Scientist: The binder covers a mostly helical face of an actinomycete carrier domain-containing protein, where a hydrophobic patch is bordered by acidic side chains.

The target sequence is MAGHQPVNADVTAEEILAGLTDFFATATAGNTPGPDEDYFALGLVNSLLALELVAHVERRFGIEVAVEDLDLDNFRTMHRVTAFVLRKRSAGIP

The starting binder, a 66-residue minibinder, is SRAELERRRRRRERFERLAAELIRDLEAAGRTELARLVRRWREKARAKGEAAGEERILRFLEELAQ

This is the structural model for those sequences.
Amino acid sequence: MAGHQPVNADVTAEEILAGLTDFFATATAGNTPGPDEDYFALGLVNSLLALELVAHVERRFGIEVAVEDLDLDNFRTMHRVTAFVLRKRSAGIP
Amino acid sequence: SRAELERRRRRRERFERLAAELIRDLEAAGRTELARLVRRWREKARAKGEAAGEERILRFLEELAQ
Repeated sequence: MAGHQPVNADVTAEEILAGLTDFFATATAGNTPGPDEDYFALGLVNSLLALELVAHVERRFGIEVAVEDLDLDNFRTMHRVTAFVLRKRSAGIP
Repeated sequence: SRAELERRRRRRERFERLAAELIRDLEAAGRTELARLVRRWREKARAKGEAAGEERILRFLEELAQ
């Protein structure tokens, strides 16, 4: 199954969540947070990993994380990041 | 008020120091993609001329430095 569509046509919440799960599986050696777990409060994410997460999200999902978006509430759980990506992709489509 | 202006000044100075050090460290470590990201945020905050953008960047970087 190809499993991946052009970024502007078929990115779903499920695809974004799967991508985030893969990011954390690699970055934390399998200590992947649950989708509603606050990984900042759990201490799983330091400042370097947070920058890597933002860079990954921009690259993987074709969005820009602006200064106005730098609110920890946008990034503290995988579900929150998923919702953020969907919002940014909607704002970027004319 | 004067107290608000002084607070903004101190936060800007701290922001500039933190951002410059982080960019330098990221470049020295070969993490140019991450350095470009921090540079982009700094440039956008400077263009707005408001402390809010600098505060968001500072909070994001400092809160996660733990």

Colleague: Every structure and binding change here is a model's prediction, not an observation. Each round edits the parent sequence, the best binder so far, which stays in place until a variant beats it.

Scientist: Round one makes R31N, W41F and R56D. The binder's R31 forms a salt bridge with target E52, and R56 rests on target E68. W41 packs against target L51, V54, V67 and L70 and hydrogen-bonds to the V65 backbone. What's the verdict?

Colleague: Unfavourable, with far weaker predicted binding. N31 loses contact, D56 only grazes target L70, and F41 keeps L70 alone. Phenylalanine is smaller and lacks tryptophan's ring NH, which probably contributes.

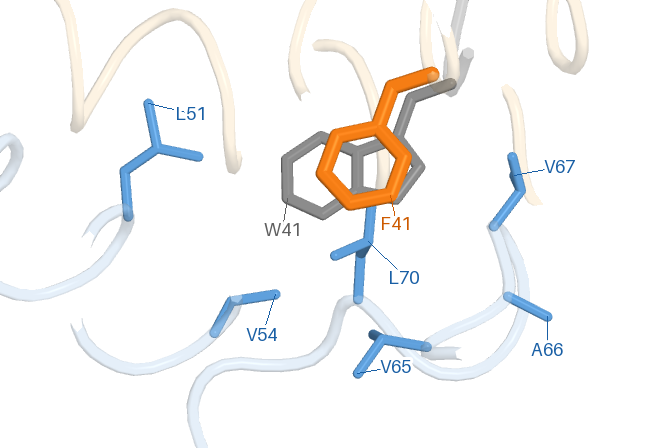
W41F near target L51, V54, V65, V67 and L70, with the old side chain gray, the new one orange and target residues blue. The close-ups each come from a single predicted structure, whose polar contacts are dashed; the discussion ignores those that don't recur across predictions.

Scientist: Next come R40N, W41V and L64M. Besides W41's contacts, binder R40 pairs with target E58 and E64 and hydrogen-bonds to the V65 backbone. Binder L64 touches target F40, S47, A50 and L72. Does this strengthen or weaken the complex?

Colleague: Weakens it greatly, by prediction. No reliable pose emerges, so I can only suspect that shortening two neighbouring anchors removes too much.

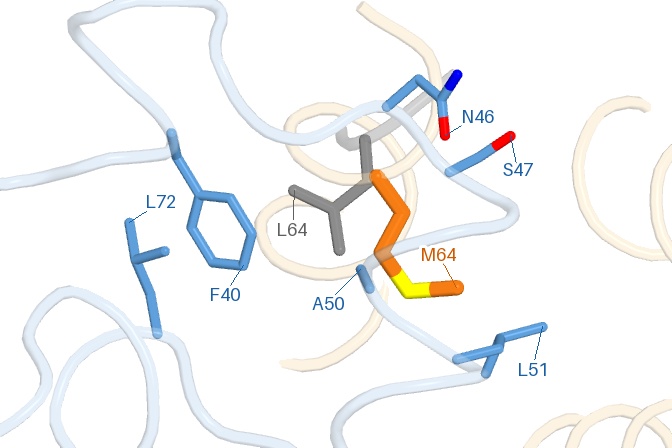
L64M beside target F40, S47, A50 and L72.

Scientist: What would you expect from R31F, L37R and A65N? R31 pairs with target E52, L37 sits on target V54, and A65 grazes target S47.

Colleague: Expect much weaker binding. F31 finds target L48 and N65 changes little. R37 leaves V54 for target E58, which binder R40 loses, so the arginines may compete.

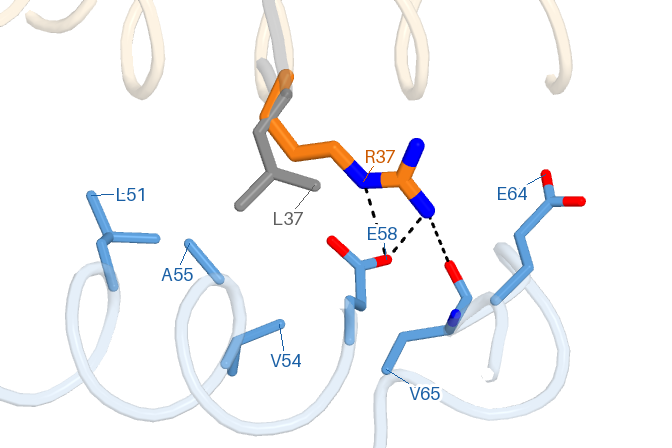
L37R near target V54, A55 and E58.

Scientist: And the verdict on L34F, R40Q and R56M? L34 lies against target L51 and E52, R40 bridges target E58 and E64, and R56 touches target E68.

Colleague: Strongly unfavourable in the model, with no trustworthy pose. Removing two positive charges facing an acidic surface is a plausible cause.

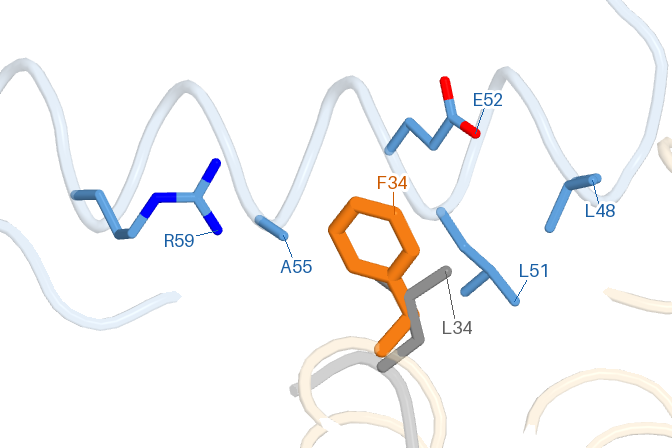
L34F near target L48, L51 and E52.

Scientist: Do R40M, E63I and A65R strengthen or weaken it? R40 holds those glutamates, E63 rests on target L72, and A65 brushes target S47.

Colleague: They weaken predicted binding. I63 and R65 keep similar contacts, but M40 makes no lasting one, presumably because methionine offers neither charge nor a side-chain hydrogen-bond donor.

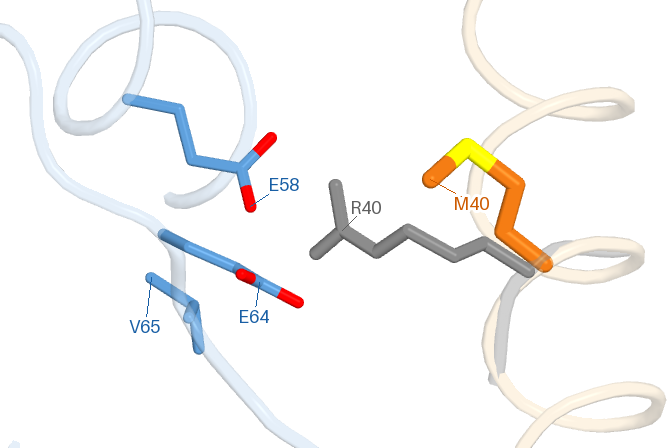
R40M beside target E58, E64 and V65.

Scientist: What would you expect from R40H alone, at that same contact with target E58, E64 and V65?

Colleague: Weaker binding, likely. H40 hydrogen-bonds to target E64, but both salt bridges and the backbone bond disappear. This isolates position 40, and suggests that arginine's reach and charge matter.

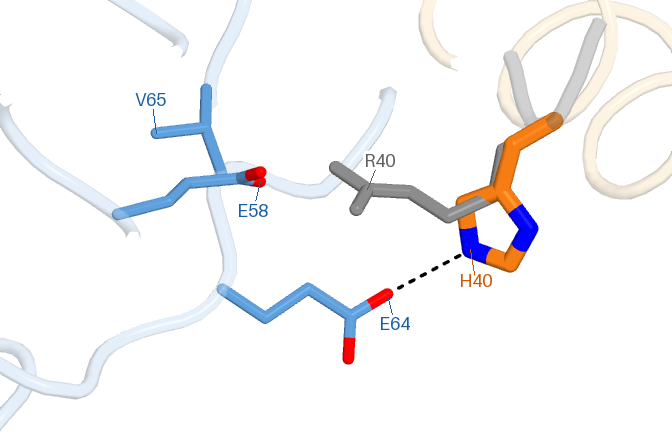
R40H beside target E58, E64 and V65.

Scientist: What's the verdict on R31E, R40I and K48I? The old residues form salt bridges with target E52, with E58 and E64, and with E68, respectively.

Colleague: Unfavourable: predicted binding falls sharply, and the placement is uncertain. Three positive charges go, and E31 could repel target E52.

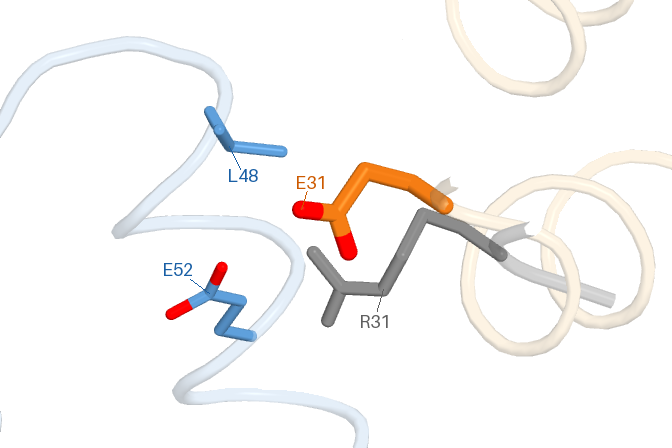
R31E near target L48 and E52.

Scientist: Do L37K, R56F and L58Q strengthen or weaken the complex? L37 touches target V54, R56 touches target E68, and L58 has no stable contact.

Colleague: They weaken it greatly in the model. The binder shifts, F56 meets target L70, D71 and L72, and Q58 stays unengaged. K37 takes target E58 while binder R40 loses both salt bridges, again suggesting competition.

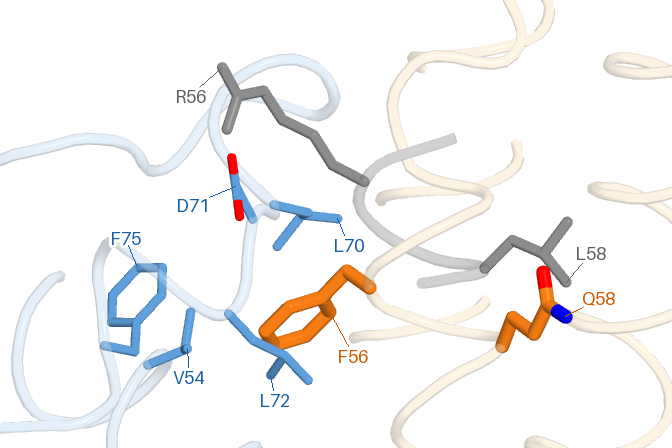
R56F and L58Q near target L70, D71 and L72, with the old binder laid onto the new pose.

Scientist: What would you expect from R40K, R56Q and L61V? R40 reaches target E58, E64 and V65, R56 lies on target E68, and L61 skims target S47 and L51.

Colleague: Expect far weaker binding. Q56 touches target E68 and L70, V61 loses touch, and K40 keeps only the E58 bridge. Charge alone may not replace arginine's branched hydrogen-bonding tip, though any of these edits could contribute.

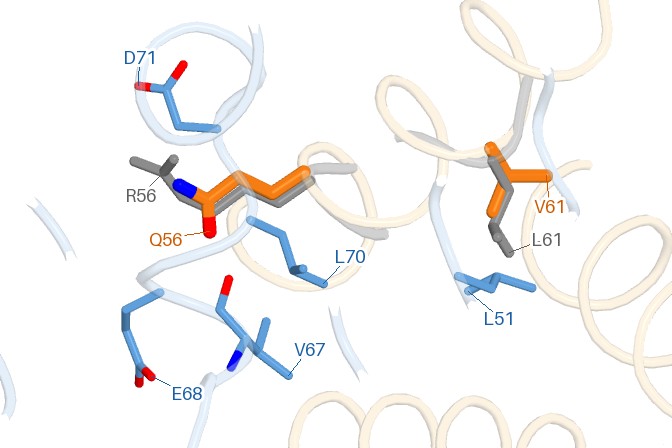
R56Q and L61V near target L51, E68 and L70.

Scientist: What's the verdict on R31H, R42Y and L64I? R31 pairs with target E52, R42 has no steady partner, and L64 contacts target F40, S47, A50 and L72.

Colleague: Favourable: predicted binding improves, and this becomes the parent sequence. H31 settles on target L48, and Y42 stays out of contact. I64 keeps the backbone hydrogen bond to target S47 and trades F40 and L72 for L51. Closer packing around target L48 and L51 may help, but no edit can be credited alone.

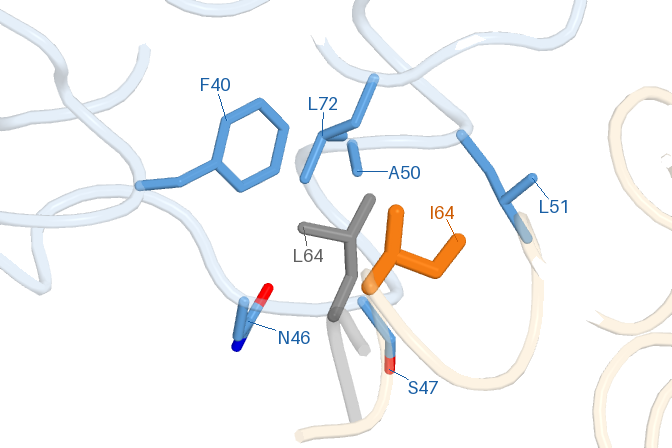
L64I among target F40, S47, A50, L51 and L72.

Scientist: Do L26E, H31F and W41L strengthen or weaken that complex? L26 touches target L51, H31 touches target L48, and W41 spans target L51 to L70.

Colleague: They weaken it severely, as computed. E26 puts negative charge near target E52, and F31 loses contact. L41 touches target V65, A66, V67 and L70 but gives up L51, V54 and the hydrogen bond. Repulsion and lost packing probably combine.

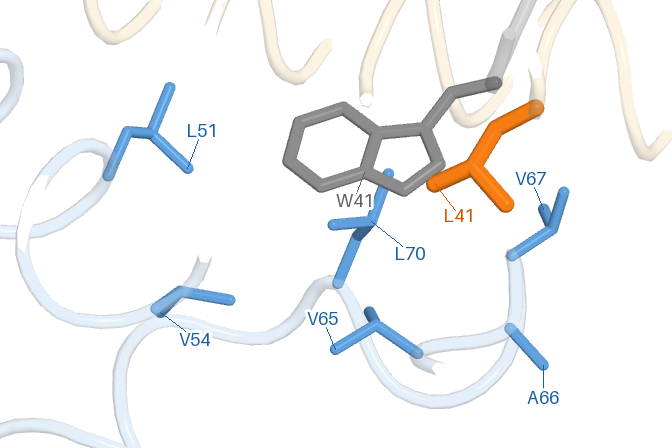
W41L near target L51, V54, V65, V67 and L70.

Scientist: What would you expect from R56A? In this parent sequence, R56 lies against target E68 and L70.

Colleague: Roughly unchanged binding is expected, so the edit isn't kept. A56 only grazes target V67 and L70, suggesting the arginine's packing adds little here.

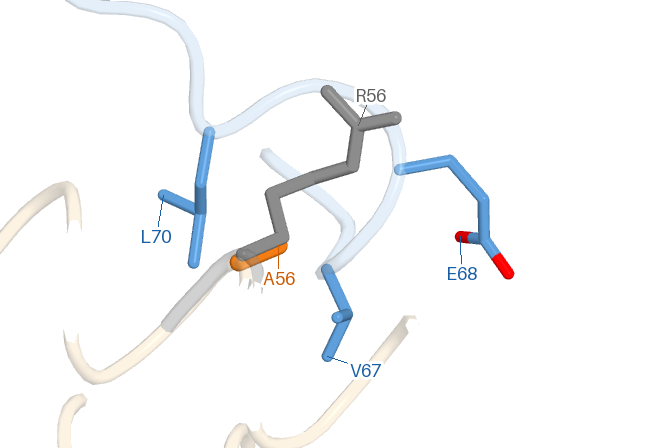
R56A near target V67, E68 and L70.

Scientist: And the verdict on I57V, where isoleucine packs against target V67 and L70?

Colleague: Favourable, with better predicted binding, and it joins the parent sequence. V57 keeps only target V67, which binder K48 and R56 now also touch. Removing a methyl group may let these neighbours settle closer.

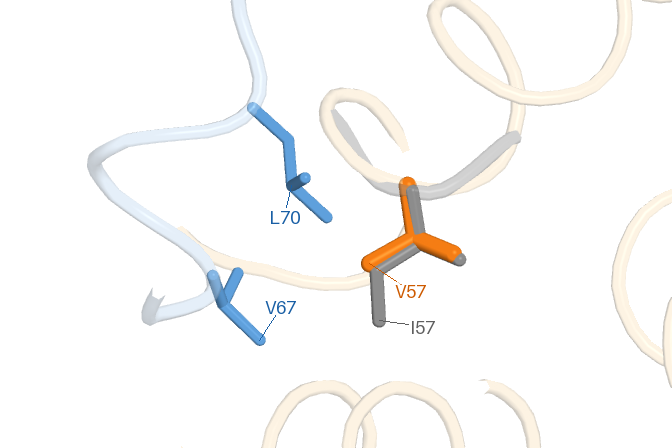
I57V beside target V67 and L70.

Scientist: Do S1M, A3E and R56A strengthen or weaken it? S1 and A3 have no steady target contact, while R56 now touches target V67, E68 and L70.

Colleague: They weaken the modelled binding. M1 and E3 stay unengaged, A56 barely reaches the target, and binder F60 loses a contact with target D71. R56 might matter more beside V57, but the other edits cloud that.

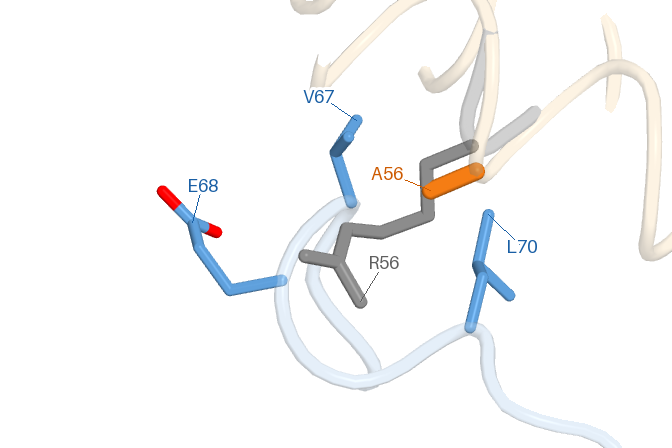
R56A with target V67, E68 and L70.

Scientist: What would you expect from S1M, R11L and R56A? R11, like S1, has no target partner, and R56 has the same contacts.

Colleague: Weaker binding, probably. M1 and L11 make no contact, A56 again only grazes, and binder K48 loses target V67. Both rounds share S1M and R56A, so neither edit can be singled out.

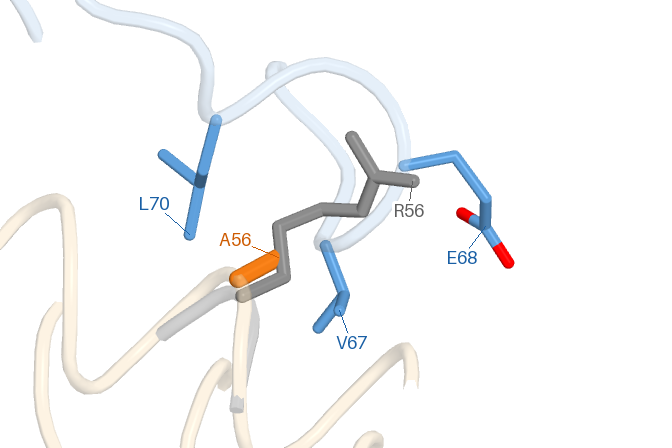
R56A alongside target V67, E68 and L70.

Scientist: What's the verdict on L18A, in the binder's first helix, where leucine doesn't engage the target?

Colleague: Neutral. Predicted binding is about the same, and the parent sequence stands. A18 makes no contact either, and alanine generally suits helices.

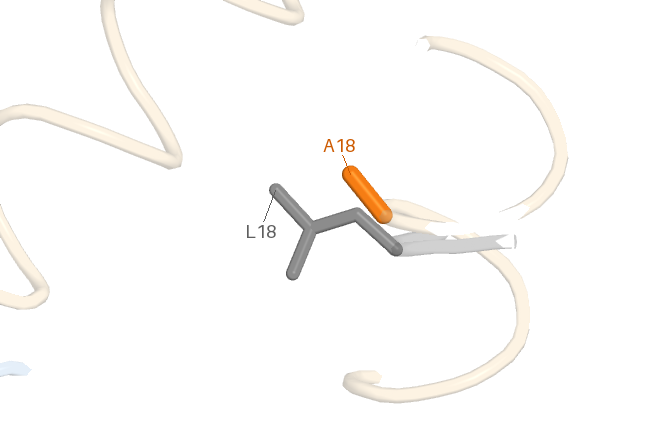
L18A, with no target residue close enough to draw.

Scientist: Does L26M strengthen or weaken the complex? The leucine rests on target L51.

Colleague: Weakens it, by prediction. M26 still touches L51, so the contacts don't explain the loss. Methionine's greater flexibility is one possibility.

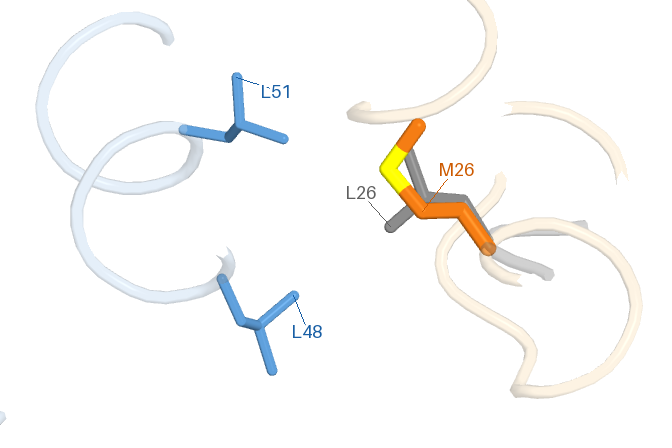
L26M near target L48 and L51.

Scientist: What would you expect from R11L, L18A and A20R together? None of these first-helix positions has a steady target contact.

Colleague: Expect stronger binding, and all three enter the parent sequence. The new side chains don't engage the target either. Binder L34 gains target L48 while other contacts lapse, leaving no clear explanation. An effect on the binder's own fold is possible.

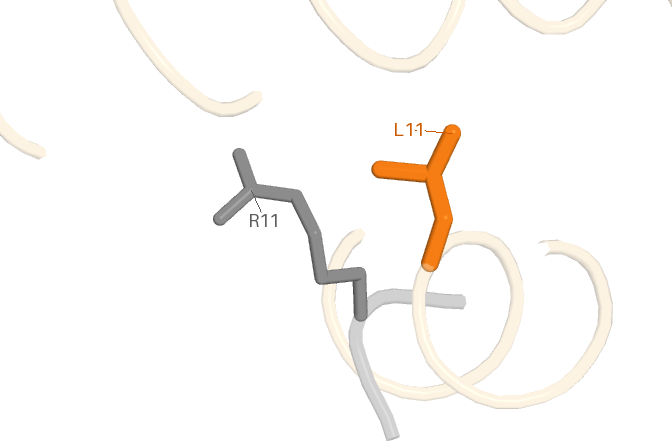
R11L, with no target residue near enough to show.

Scientist: What's the verdict on L37F, W41F and I64H? L37 covers target V54 and A55, W41 spans the hydrophobic patch, and I64 meets target S47, A50 and L51.

Colleague: Unfavourable, with far weaker predicted binding and no dependable pose. Reshaping three packing residues at once probably spoils the fit.

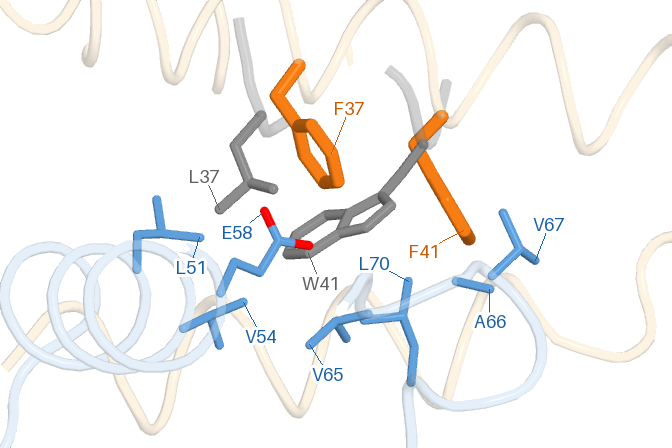
W41F and L37F near target L51, V54, V67 and L70, with the variant laid onto the earlier design's pose.

Scientist: Which design comes out best overall?

Colleague: The one carrying R11L, L18A, A20R, R31H, R42Y, I57V and L64I. It is predicted to bind far better than the start, with a confidently modelled interface.

Its sequence is SRAELERRRRLRERFERAARELIRDLEAAGHTELARLVRRWYEKARAKGEAAGEERVLRFLEEIAQ

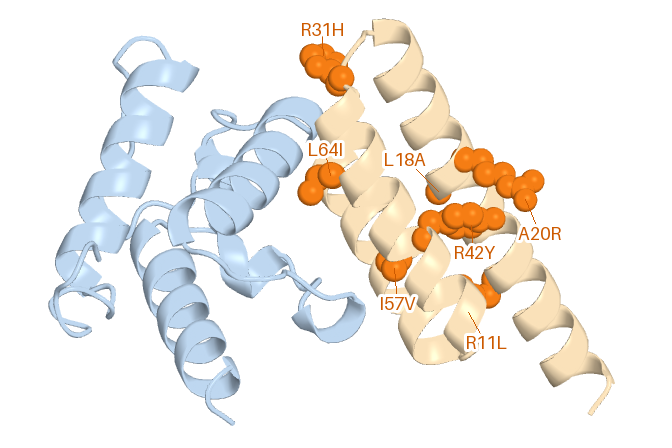
The final complex, with the target pale blue, the binder pale orange and side chains that differ from the start as orange spheres.

Scientist: So what does this target want from a binder?

Colleague: The predictions favor a hydrophobic centre with charged edges. Binder W41 spans target L51, V54, V67 and L70 and hydrogen-bonds to the V65 backbone. Every variant replacing it fares far worse, though always with other edits. Around it, binder L26, L34, V38 and I64 gather on target L51, L37 covers target V54 and A55, and F60 meets target L70, L72 and F75. Position 57 prefers valine to isoleucine, and 26 prefers leucine to methionine.

At the edge, the models favor arginine at binder position 40, reaching target E58 and the V65 backbone. Binder K48 pairs with target E68, and E33 with target R59. Not every salt bridge seems essential, since the best design has H31 on target L48 in place of the E52 bridge. The predictions argue against shrinking W41, replacing R40, adding a competing positive charge at binder position 37, or placing an acidic side chain near target E52.